Engineer: The target is an HTH arsR-type domain-containing protein from Candidatus Daviesbacteria.

Target sequence: MKFKARCYRCFAALAAPARVQIVSLLQENARLSVLEIVKHFKLSQPTISHHLRYLEEAGILDSHKEGKRVYYHLSPICPEQECNIFE

Starting minibinder sequence: DPLERKELAKRFPELAKELEKIIKRKKGKGREMAKSMLKNARIIFKGFSNSPSMQISTLDYVEAFIKDIQ

Analyst: Every structure here, and every gain, loss or tie in binding, is a computed estimate rather than a measurement.

Engineer: The first step is A64->V, in the binder's third helix. What happens?

Analyst: Predicted affinity is about the same, so the starting design remains the running best. Alanine rests against the target's M1 and F3. The larger valine also reaches target K2, and binder D68 gains a hydrogen bond to the backbone of F3, but these additions bring no clear benefit.

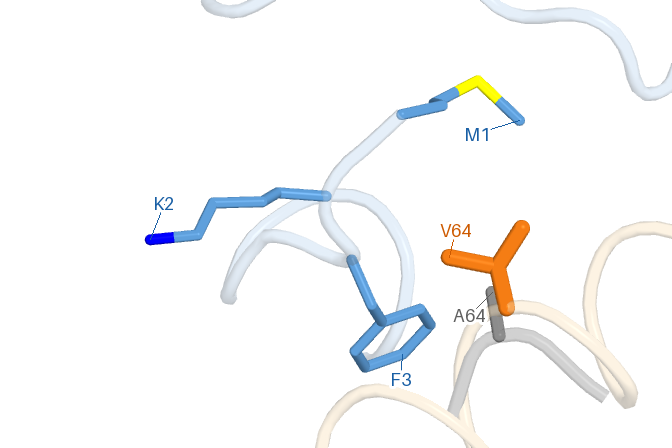
A64->V, with the old side chain in gray, the new one in orange, and target residues M1, K2 and F3 in blue. Throughout, dashed lines are the polar contacts of just the one model drawn; a bond that most other predictions lack is treated as absent in the text.

Engineer: What about I43->W, in the second helix?

Analyst: It is predicted to bind far worse and is dropped. Isoleucine lies against the target's A15, A16 and P17, whereas the tryptophan variant cannot be placed reliably on the target. Those small residues probably form a close-fitting surface that cannot accommodate a broad double ring.

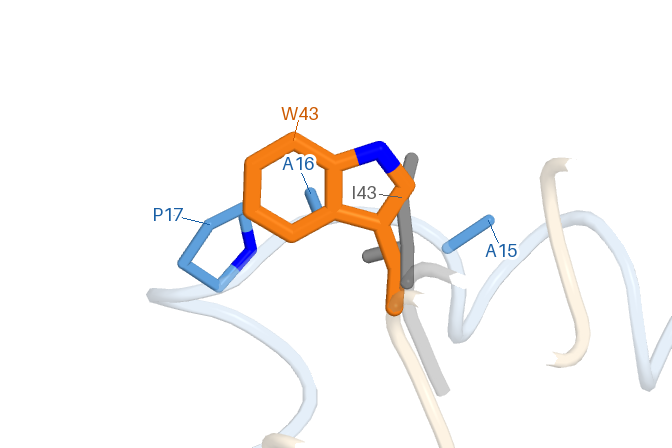
I43->W beside target residues A15, A16 and P17.

Engineer: Farther along that helix, how does F48->R fare?

Analyst: The design is much less likely to bind, by the model, so phenylalanine stays. Its ring touches the target's V20, and with arginine no dependable bound arrangement emerges. A likely cause is the cost of putting a charge against a hydrophobic patch.

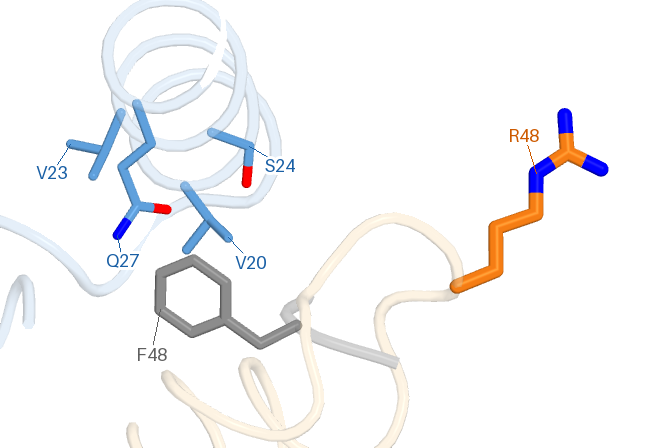
F48->R, overlaid on the earlier design's pose, with target residues V20, V23, S24 and Q27.

Engineer: Back at binder position 43, what does I43->K do?

Analyst: Predicted affinity is far lower, and the replacement is discarded. Isoleucine's fit against target A15, A16 and P17 gives way to an uncertain placement of the binder. Lysine is flexible and charged, so it presumably makes a poor substitute for a compact side chain on this nonpolar stretch.

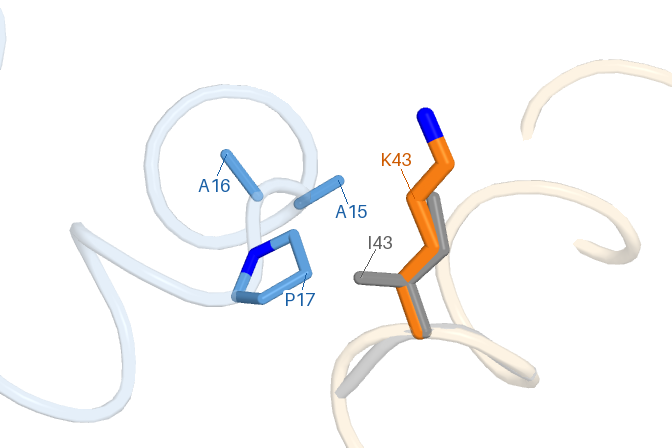
I43->K, superimposed on the earlier design's pose, near target residues A15, A16 and P17.

Engineer: And T58->W, in the third helix?

Analyst: That is predicted to weaken binding greatly, so the starting design is still the running best. Threonine sits against the target's F11, while the variant has no well-defined binding position. Several binder side chains already surround F11, and tryptophan may simply be too large to join them.

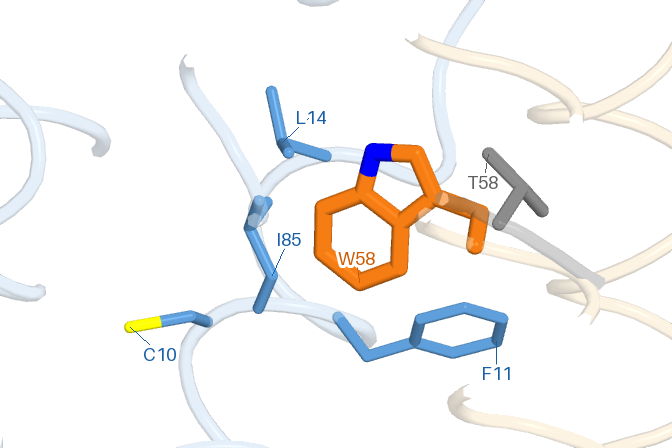
T58->W with target residues C10, F11, L14 and I85.

Engineer: Next door is S57->N. How does it compare?

Analyst: It is predicted to bind better and becomes the running best. Serine only grazes the target's I85 and E87. Asparagine rests against I85 and hydrogen bonds to the backbone of target N84 and I85. Its longer side chain, ending in an amide, appears to span a gap to this loop that serine cannot.

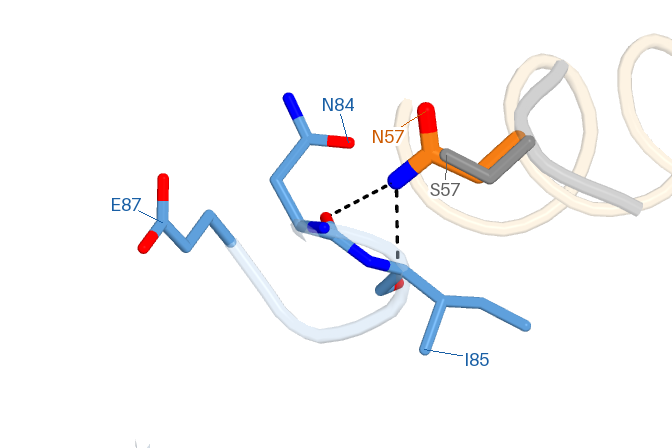
S57->N alongside target residues N84, I85 and E87.

Engineer: With N57 in the binder, what comes of Y61->F, one helical turn along?

Analyst: Predicted affinity is higher, and the running best now carries both replacements. Tyrosine contacts the target's M1, C7, F11, C83 and I85; phenylalanine trades C83 for F3 and keeps the rest. Removing the hydroxyl plausibly suits this largely hydrophobic pocket.

The neighbors shift too, which may contribute. Binder M37 and F65 gain contact with target Y8, and binder N40 with target F11. Meanwhile, binder S36 loses its hydrogen bond and packing with Y8, and M37 leaves target F3.

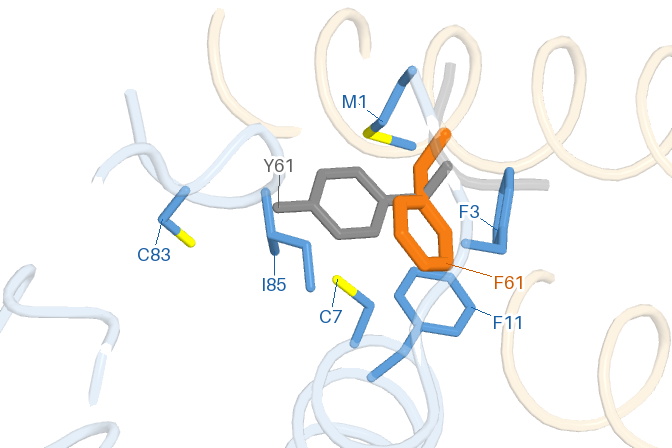
Y61->F among target residues M1, F3, C7, F11, C83 and I85.

Engineer: What does T58->I do on that background?

Analyst: Predicted binding is essentially unchanged, and threonine is retained. Both side chains touch the target's F11, and binder F61 picks up target N84. Taken with the tryptophan result, this suggests that position 58 needs a modest size more than it needs a hydroxyl.

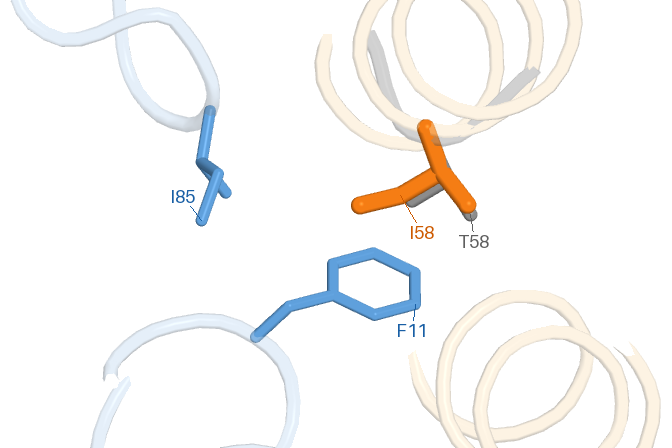
T58->I next to target residues F11 and I85.

Engineer: How about N40->D, in the second helix?

Analyst: By the model, the design is about as likely to bind as before, so N40 stays. Aspartate has nearly the shape of asparagine and meets the same target residues, F11 and A15. The added negative charge seems to be tolerated without offering anything.

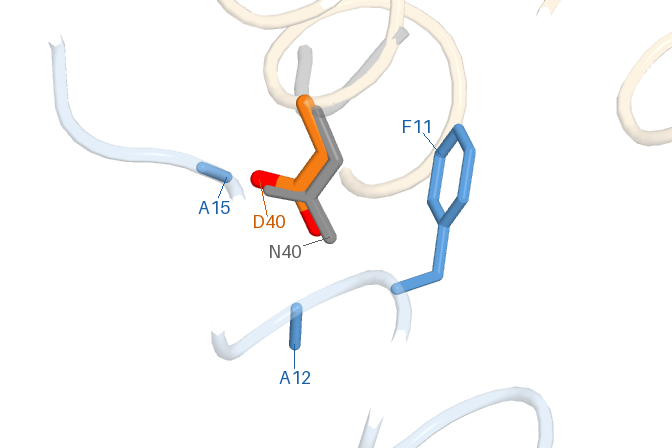
N40->D with target residues F11, A12 and A15.

Engineer: One turn farther on, what is the result of I44->K?

Analyst: It is predicted to bind much worse and is set aside. Isoleucine covers the target's F11, L14 and A15, but with lysine the model finds no trustworthy complex. Burying a charge in this hydrophobic center would mean stripping away its water, which probably explains the loss.

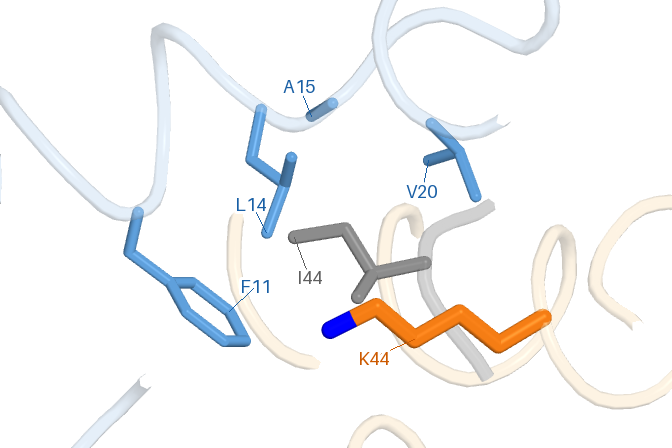
I44->K, laid over the earlier design's pose, with target residues F11, L14, A15 and V20.

Engineer: S51->N lies in the loop between the binder's second and third helices. What does this step give?

Analyst: Predicted affinity holds roughly level, leaving the running best as it is. Serine has no consistent contact with the target. Asparagine hydrogen bonds to target S24 and Q27, and binder F61 gains target N84. Those new bonds may do little more than replace bonds to water.

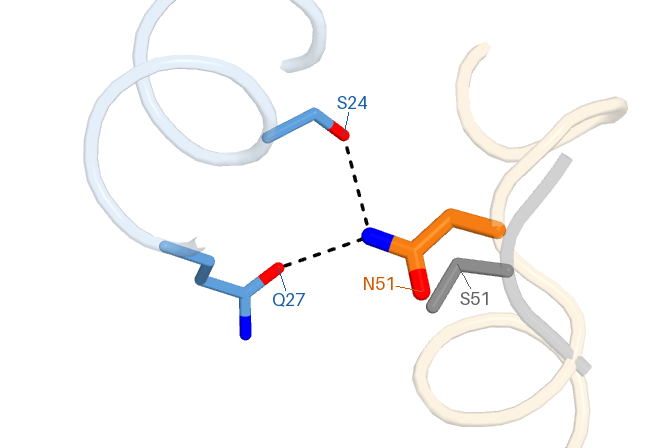
S51->N near target residues S24 and Q27.

Engineer: Returning to the third helix, what happens with N57->T?

Analyst: It is predicted to weaken binding sharply, so asparagine is kept. Threonine touches the target's I85 but loses asparagine's hydrogen bond to that residue's backbone. Elsewhere, binder S36 regains its hydrogen bond and packing with target Y8, binder M37 and F65 lose Y8, and M37 returns to target F3. Like serine, threonine is probably too short to bond with the loop.

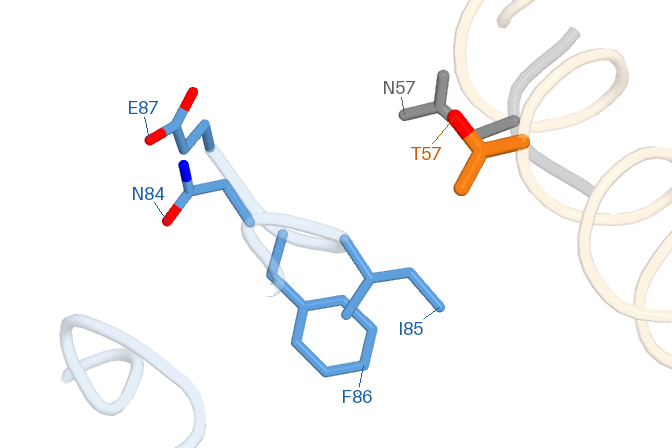
N57->T beside target residues N84, I85, F86 and E87.

Engineer: And I44->V, in the second helix?

Analyst: The design is predicted to bind about equally well, and isoleucine remains. Valine preserves the contacts with target F11, L14 and A15. Binder S36 gains a hydrogen bond to target Y8 and binder F61 reaches target N84, while binder A64 loses target F3. Unlike lysine, valine is branched and nonpolar, which seems sufficient here.

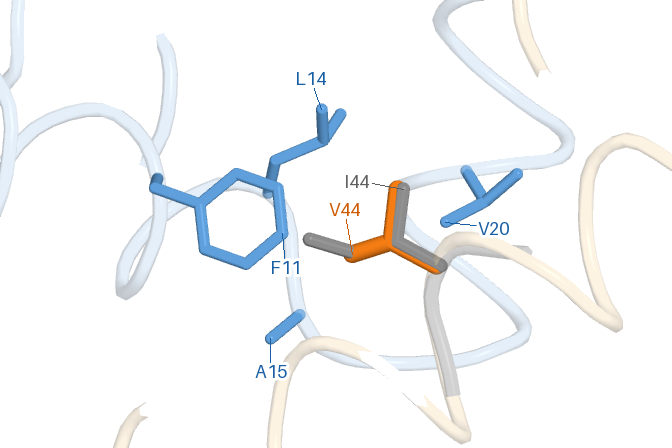
I44->V with target residues F11, L14, A15 and V20.

Engineer: What about its neighbor, with I43->M?

Analyst: Predicted affinity is much lower, so I43 stays. Methionine meets the same target residues, A15, A16 and P17, and binder F61 adds target N84, so the contacts do not explain the drop. Since tryptophan and lysine also fare badly, isoleucine's compact, branched shape may matter beyond its hydrophobicity.

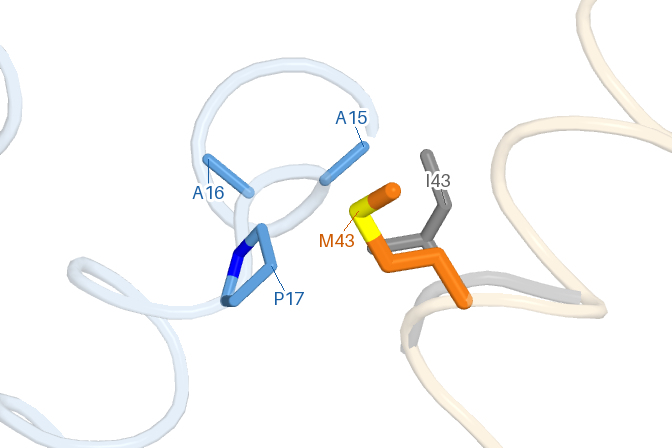
I43->M against target residues A15, A16 and P17.

Engineer: Near the start of the third helix, how does M54->F turn out?

Analyst: By the model, this variant is far less likely to bind, and it is not carried forward. Methionine lies against the target's Q27 and F86. Phenylalanine keeps both and adds target V23, so lost contact is not the explanation. Perhaps a rigid ring fits poorly where a flexible chain can adapt.

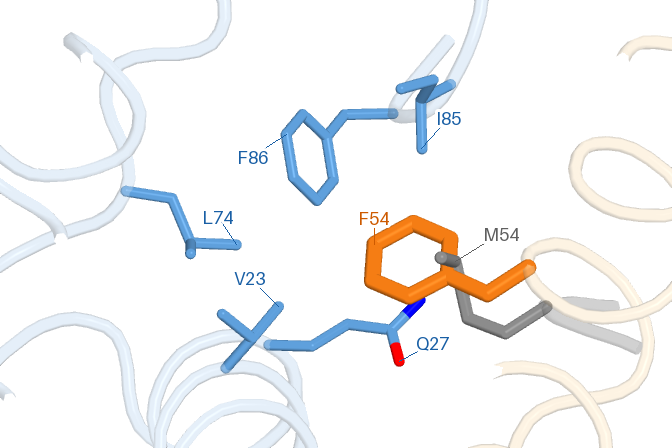
M54->F among target residues V23, Q27, L74, I85 and F86.

Engineer: At the other end of that helix, what does D68->A do?

Analyst: It is predicted to bind worse, so aspartate is retained. D68 only brushes the target's F3 and Y8. Alanine keeps just a faint touch on F3, and binder A64 loses its contact with that residue. Such light contacts explain little, though aspartate might help position this end of the helix.

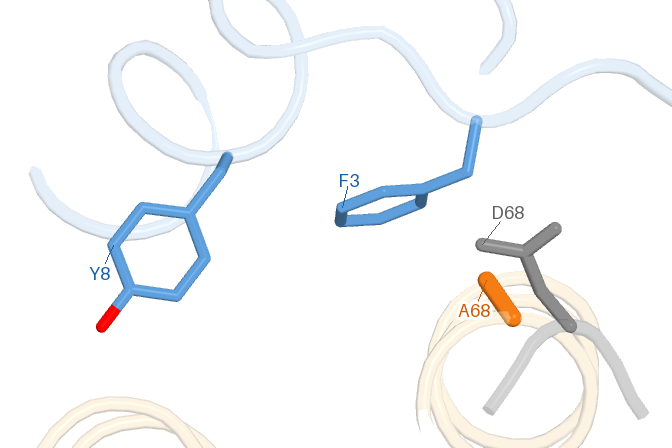
D68->A near target residues F3 and Y8.

Engineer: And F65->L, in the same helix?

Analyst: Predicted affinity is lower, and the running best keeps F65. Phenylalanine spans the target's F3 and Y8, whereas leucine reaches only Y8. Binder F48, D60 and F61 gain target S24, F3 and Y8, respectively, while binder M33, M37 and F61 lose target Y8, F11 and C7. The broad ring probably bridges the two target aromatics and steadies the packing around them.

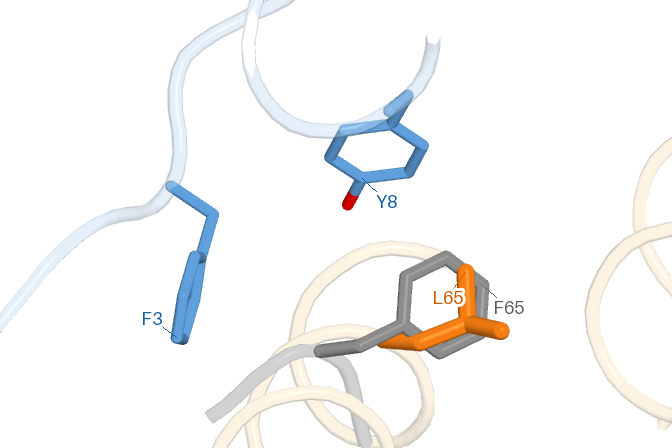
F65->L with target residues F3 and Y8.

Engineer: Which design is best overall?

Analyst: It is the one carrying S57->N and Y61->F. It is predicted to bind far better than the starting design, and its interface is modelled with confidence.

Final sequence: DPLERKELAKRFPELAKELEKIIKRKKGKGREMAKSMLKNARIIFKGFSNSPSMQINTLDFVEAFIKDIQ

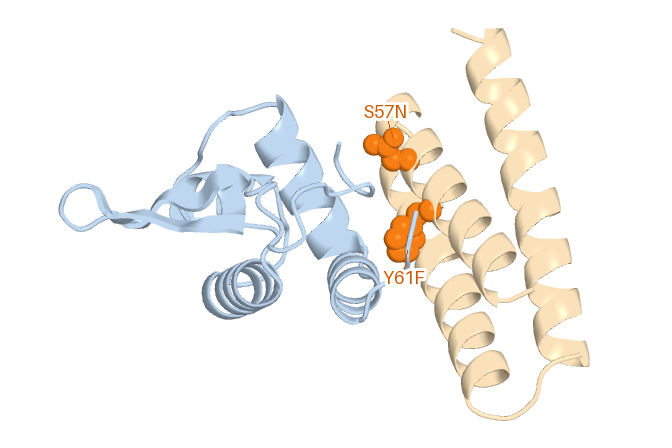
The whole final complex, with the target in pale blue, the binder in pale orange, and the side chains from S57->N and Y61->F as orange spheres.

Engineer: So what does this target want from a binder?

Analyst: The predictions favor a closely fitted, mostly hydrophobic face built from two helices. Binder M37, N40, A41, I44, T58 and F61 surround the target's F11. Phenylalanine is preferred over tyrosine at binder position 61, and over leucine at 65, where it meets target F3 and Y8. Position 44 accepts isoleucine or valine, 58 threonine or isoleucine, and 40 asparagine or aspartate.

Around that center, the predictions favor isoleucine at 43 against target A15 to P17, phenylalanine at 48 against target V20 and V23, and methionine at 54 against target Q27 and F86. They also favor asparagine at 57, which hydrogen bonds to the backbone of target I85, and aspartate over alanine at 68.

They argue against positive charges at binder positions 43, 44 and 48, bulky rings at 43, 54 and 58, methionine at 43, and short hydroxyl side chains at 57. Extra contacts alone, such as those gained at 51 and 64, are not enough to raise predicted affinity.